Q: How can a small helical binder grip a site where greasy side chains sit among lysines, serines and exposed backbone? The target is a bacterial 3'-5' exonuclease domain-containing protein.

Target: MNIVYFDLETQNTFDDVGGRNHIADLKLACGVTWSTDRNDFAVYWEKDATALIAELKSADRVIGFNNINFDYEVLRPYAPAENFRALRTTDMLADIFRTLGFRLSLDSLAKACLGAAKTADGLQSVAWFRAGELDKVAEYCKSDVDITRRVYEFGRDNGFVHYYSKLGSKLKVQVNWK

Starting binder: QGRRLFRRALRALTPRQRRRLERFLRASEPENMAQALDVAAELYFNNEDEFTPAQKRVFDEIVRYRLQ

A: It must cover nonpolar surface while giving polar groups partners. All structures and binding effects here are computed, and none of these binders has been made or assayed. Binder residues run from 1 to 68; every higher number belongs to the target.

Q: Take Ser28Phe, Glu29Ala and Phe45Ser. Ser28 hydrogen-bonds to the target's Lys172 backbone and Glu29 to Gln174, while Phe45 rests against Lys166 and Leu167.

A: This design is predicted to impair binding greatly. Phe28 reaches Leu100, Tyr163, Leu171 and Val173, but Ala29 loses its bond, Ser45 leaves Leu167, and Asp38 loses two hydrogen bonds. Those losses probably outweigh the added packing.

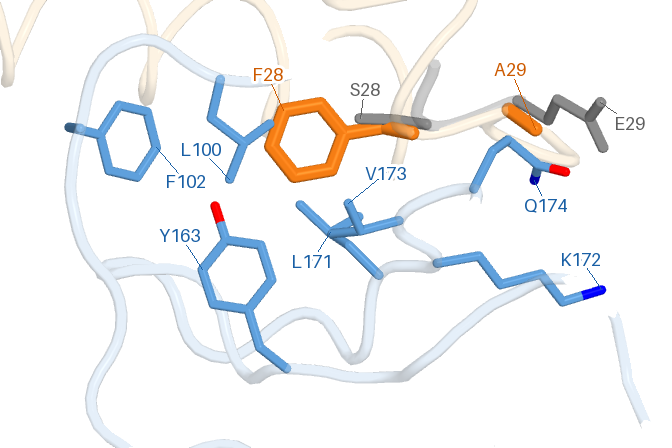
Ser28Phe and Glu29Ala, with old side chains gray, new ones orange, and target residues including Tyr163 and Gln174 blue. Here and below, any dashes link polar atoms that lie close in one sampled model; the text counts only contacts that most of the models share.

Q: What about Ala27Leu with Ser28His? Ala27 pairs backbone to backbone with Gln174, beside Ser28's bond to Lys172.

A: The pair is predicted to improve binding and becomes the parent, the basis for further mutations. Leu27 meets Thr99, while His28 hydrogen-bonds to Tyr163 and lies against it and Leu171. A compact polar ring may suit this mixed surface, though either mutation could be responsible.

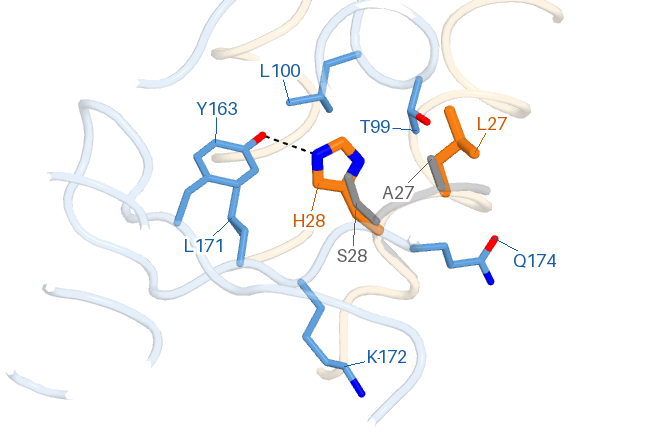
Ala27Leu and Ser28His with target Thr99, Tyr163 and Leu171.

Q: And Phe24Val, Glu29Val and Glu31Asp? Phe24 covers Leu100 and Phe102, Glu29 bonds to Gln174, and Glu31 forms a salt bridge with Lys172.

A: Predicted binding hardly changes, so the parent stays. All three replacements only graze the target. New packing, Leu27 against Leu100 and Glu42 against Phe102, may compensate.

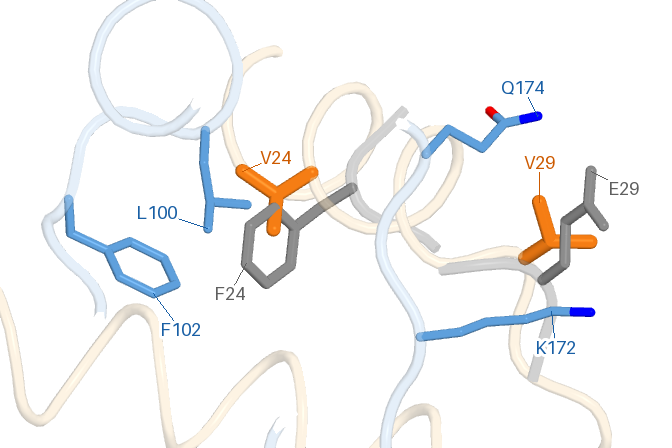
Phe24Val and Glu29Val with target Leu100, Phe102 and Gln174.

Q: Ala41 and Leu67 touch Leu167. Glu42, in helix 3, contacts Tyr163 and Ser165 and bonds to the Lys166 backbone. What do Ala41Asn, Glu42Arg and Leu67Ile do?

A: They are predicted to diminish binding sharply. Asn41 still meets Leu167, but Ile67 scarcely does and Phe45 loses it. Arg42 lies against Phe102 without the backbone bond. A looser hold on the target's Lys166–Leu167 loop is the likely cost.

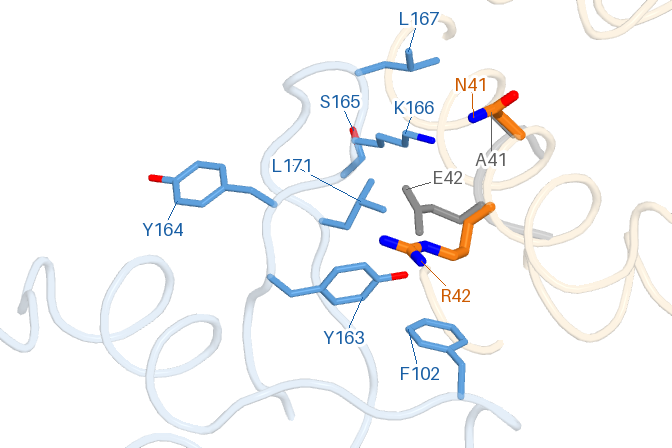
Glu42Arg and Ala41Asn with target Phe102, Lys166 and Leu167.

Q: In helix 2, Arg23 has no stable contact, Phe24 covers Leu100 and Phe102, and Leu27 touches Thr99. How do Arg23His, Phe24Asn and Leu27Ala fare?

A: They are predicted to boost binding, making this the parent. His23 and Asn24 bond to the backbones of Thr99 and Leu100 respectively, Asn24 also leans on Leu100, and Ala27 regains its Gln174 backbone pairing, although Glu29 loses its bond there. Together they plausibly satisfy exposed backbone that hydrocarbon side chains cannot.

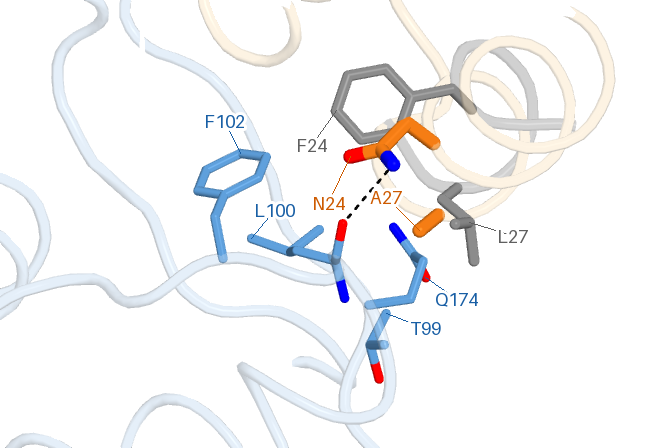
Leu27Ala and Phe24Asn with target Thr99, Leu100 and Gln174.

Q: Glu29, in a loop, now only brushes Gln174, and Val63 touches Leu167. What of Glu29Asp with Val63Met?

A: Binding is predicted to stay level, and neither is kept. Asp29 forms a salt bridge with Lys172, and Met63 retains Leu167. The bridge may add little because water competes for both charges.

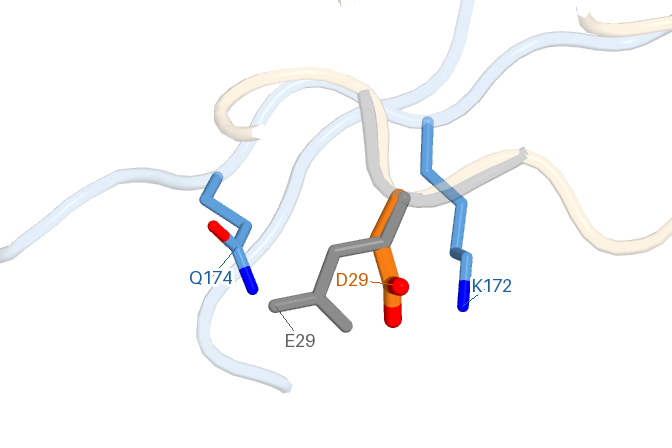
Glu29Asp with target Lys172 and Gln174.

Q: Suppose Glu29Ala comes with Gln35Val, where Gln35 lies against Leu171?

A: That is predicted to impair binding. Ala29 still brushes Gln174, but Val35 hardly reaches Leu171, Glu31 loses its bridge, and Asp38 leaves Ser165. Valine may be too short here.

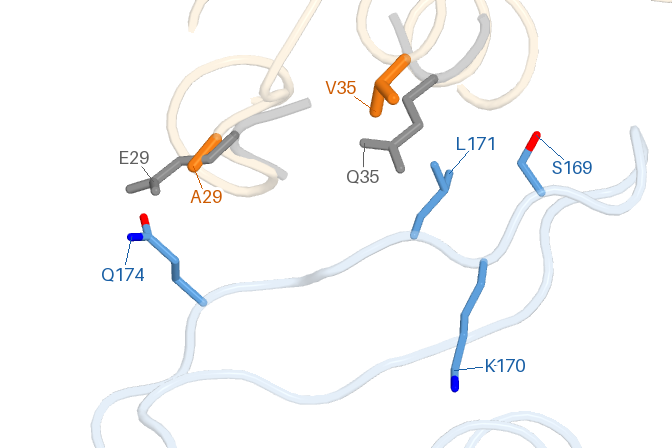
Gln35Val and Glu29Ala with target Leu171 and Gln174.

Q: His23, Asn24 and Ala27 each bond to target backbone. What happens with His23Phe, Asn24Leu and Ala27Pro?

A: The combination is predicted to diminish binding. Leu24 covers Leu100 and Phe102, and Pro27 meets Thr99 while keeping the Gln174 bond, but Phe23 finds no lasting partner. Added grease apparently fails to repay two lost hydrogen bonds; proline may also strain the helix.

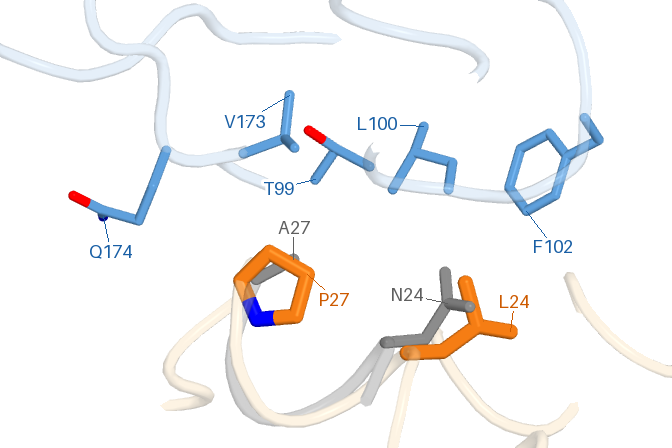
Ala27Pro and Asn24Leu with target Thr99, Leu100 and Phe102.

Q: Consider Gln35Leu, Glu42Lys and Asn46Tyr. Gln35 touches Leu171, Glu42 holds the Lys166 backbone, and Asn46 meets Phe102.

A: These are predicted to impair binding severely. Leu35 only skims the target, Tyr46 keeps Phe102, and Lys42 contacts Phe102 and Tyr163 without the backbone bond. Like arginine, lysine cannot replace glutamate as a hydrogen-bond acceptor, which may contribute.

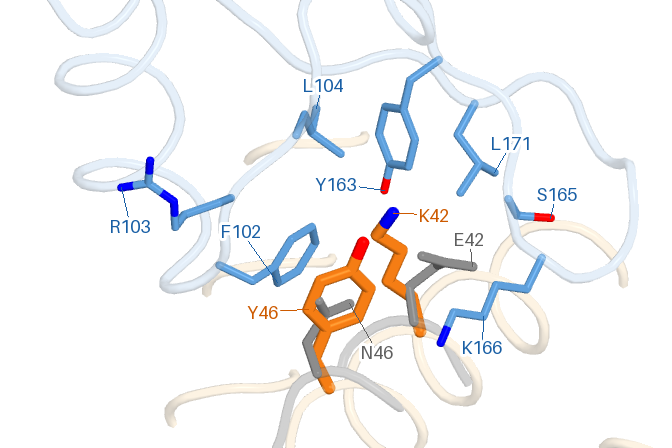
Glu42Lys and Asn46Tyr with target Phe102, Tyr163 and Lys166.

Q: And Phe45Tyr, Arg66Lys and Leu67Phe? All three original residues touch Leu167, and Arg66 also bonds to Ser169.

A: The set is predicted to diminish binding greatly. Tyr45 and Phe67 preserve their packing, but Lys66 disengages, and Glu31, Gln35 and Asp38 lose contacts. Lysine may lack arginine's reach and bonding geometry, though the larger rings could also matter.

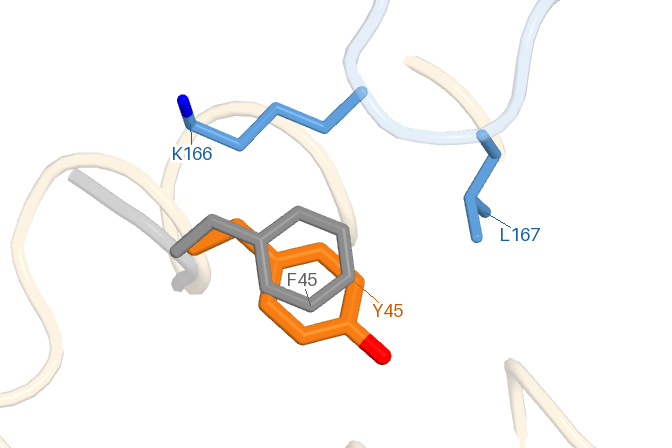
Phe45Tyr with target Lys166 and Leu167.

Q: Phe6, in helix 1, makes no regular target contact, whereas Glu42 meets Tyr163, Ser165 and Lys166. What about Phe6Leu with Glu42Asp?

A: Together they are predicted to impair binding. Leu6 stays off the interface. Asp42 keeps Ser165 and the backbone bond but loses Tyr163, and Ala41 leaves Leu167. Glutamate's length probably helps, although Leu6 might affect the binder's fold.

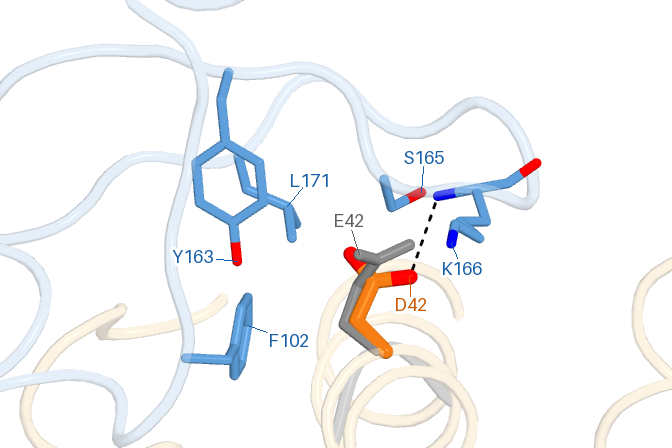
Glu42Asp with target Tyr163, Ser165 and Lys166.

Q: What if Glu42Asp accompanies His23Arg and Glu29Pro? His23 bonds to Thr99, and Glu29 brushes Gln174.

A: This is predicted to diminish binding steeply. Arg23 just grazes Arg98 and Thr99, Pro29 has no stable partner, and Asp42 trades Tyr163 for Phe102. Ala27, His28 and Glu31 also lose contacts, suggesting that helix 2 and its following loop shift.

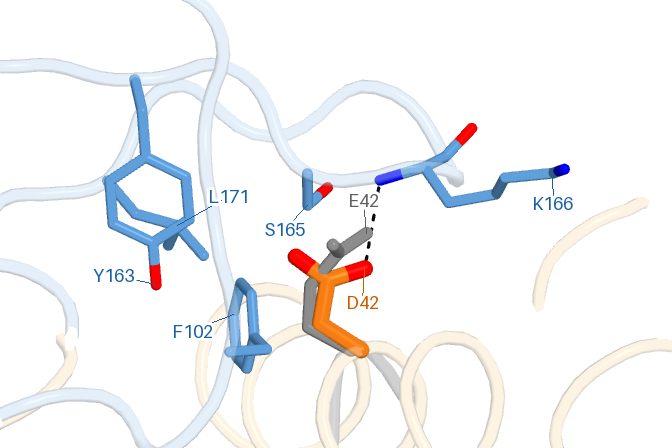
Glu42Asp with target Phe102, Ser165 and Lys166.

Q: How about Glu29Ser with Arg66Ile? Glu29 sits near Gln174, and Arg66, in helix 4, engages Leu167 and Ser169.

A: The design is predicted to impair binding. Ser29 gains a bond to Gln174 and Ile66 keeps Leu167, but its Ser169 bond is gone, along with contacts from Gln35 and Asp38. Packing alone seems insufficient at position 66.

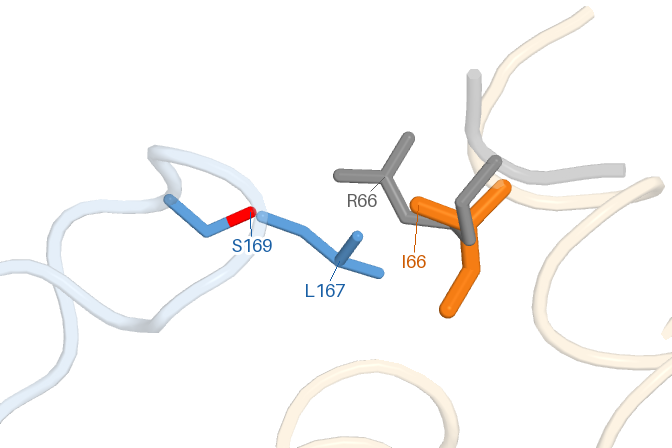
Arg66Ile with target Leu167 and Ser169.

Q: His28 and Glu42 both touch Tyr163, with His28 hydrogen-bonding to it. What follows from His28Trp and Glu42Asp?

A: They are predicted to impair binding drastically. No reliable bound arrangement emerges, so contacts cannot explain it. Other Asp42 designs still dock, which casts suspicion on tryptophan's bulk.

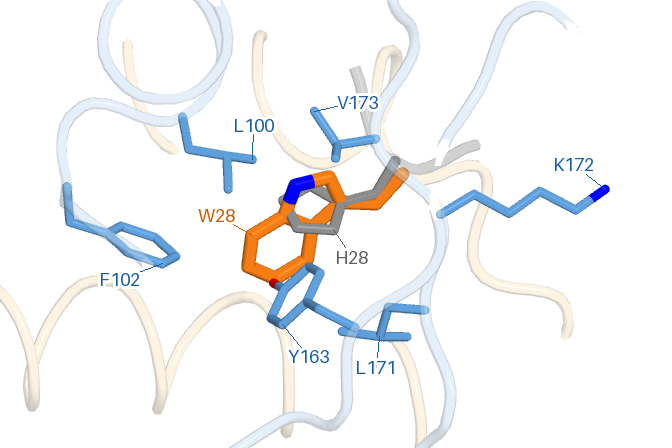
His28Trp with target Tyr163 and Leu171.

Q: And His28Tyr with Phe45Lys? His28 lies against Tyr163 and Leu171, and Phe45 against Lys166 and Leu167.

A: This pair is predicted to diminish binding severely, and the binder's placement is too uncertain to assign contacts. Tyrosine might crowd its site, or Lys45 might repel Lys166.

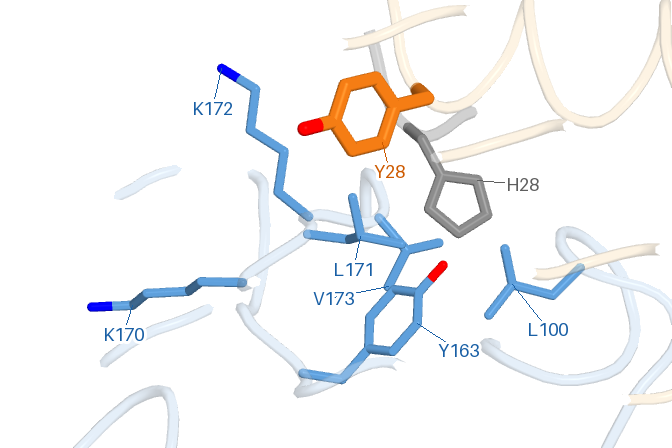
His28Tyr with target Leu100, Tyr163 and Leu171.

Q: Phe45 and Leu67 share Leu167. What do Phe45Ala and Leu67Met do?

A: They are predicted to impair binding. Met67 retains Leu167, but Ala45 touches only Lys166, and Glu31, Gln35 and Asp38 lose contacts. As with serine, a small residue at 45 probably leaves Leu167 partly uncovered.

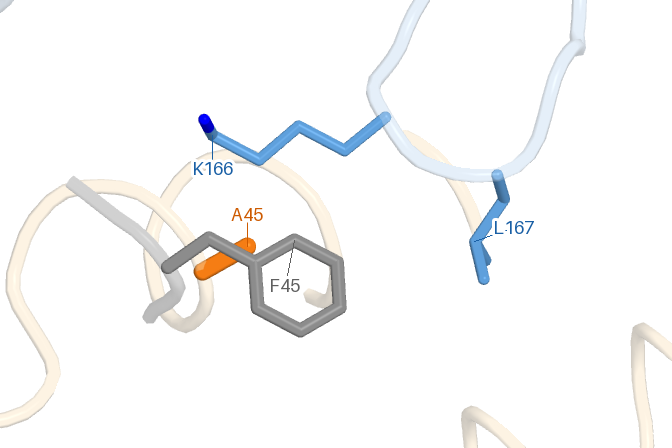
Phe45Ala with target Lys166 and Leu167.

Q: Which design is best overall?

A: The one carrying Arg23His, Phe24Asn and Ser28His, with position 27 back to alanine. That combination is predicted to improve binding greatly over the start, with a confidently modelled interface.

Final binder: QGRRLFRRALRALTPRQRRRLEHNLRAHEPENMAQALDVAAELYFNNEDEFTPAQKRVFDEIVRYRLQ

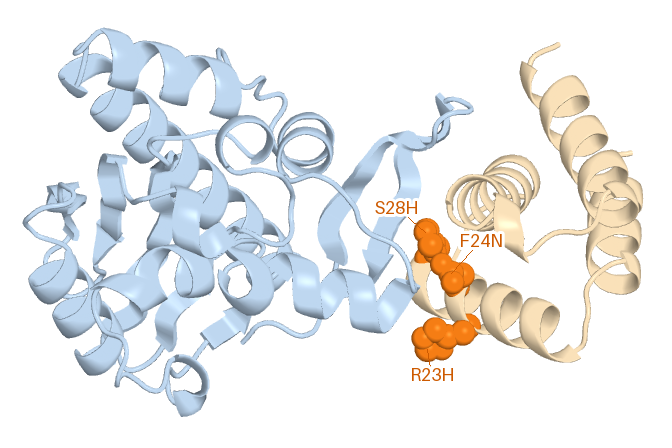
The final complex, with the target pale blue, the binder pale orange, and side chains that differ from the start as orange spheres.

Q: So what does this target want from a binder?

A: The predictions favor modest-sized polar side chains on helix 2: His23 and Asn24 for the Thr99 and Leu100 backbone, and His28 for Tyr163, with Ala27 pairing its backbone with Gln174. They favor surrounding the target's Leu167 with Ala41, Phe45, Val63 and Leu67, and covering Leu171 with His28, Gln35 and Val39. Around that packing, Asp38 bonds to Ser165 and Ser169, Glu42 to the Lys166 backbone, and Arg66 to Ser169.

They disfavor large aromatics at 28, a shortened or positive residue at 42, a small or charged one at 45, and replacing Arg66. Position 29 and the Glu31 salt bridge look less decisive. Because the mutations come in groups, each single-position preference remains an inference.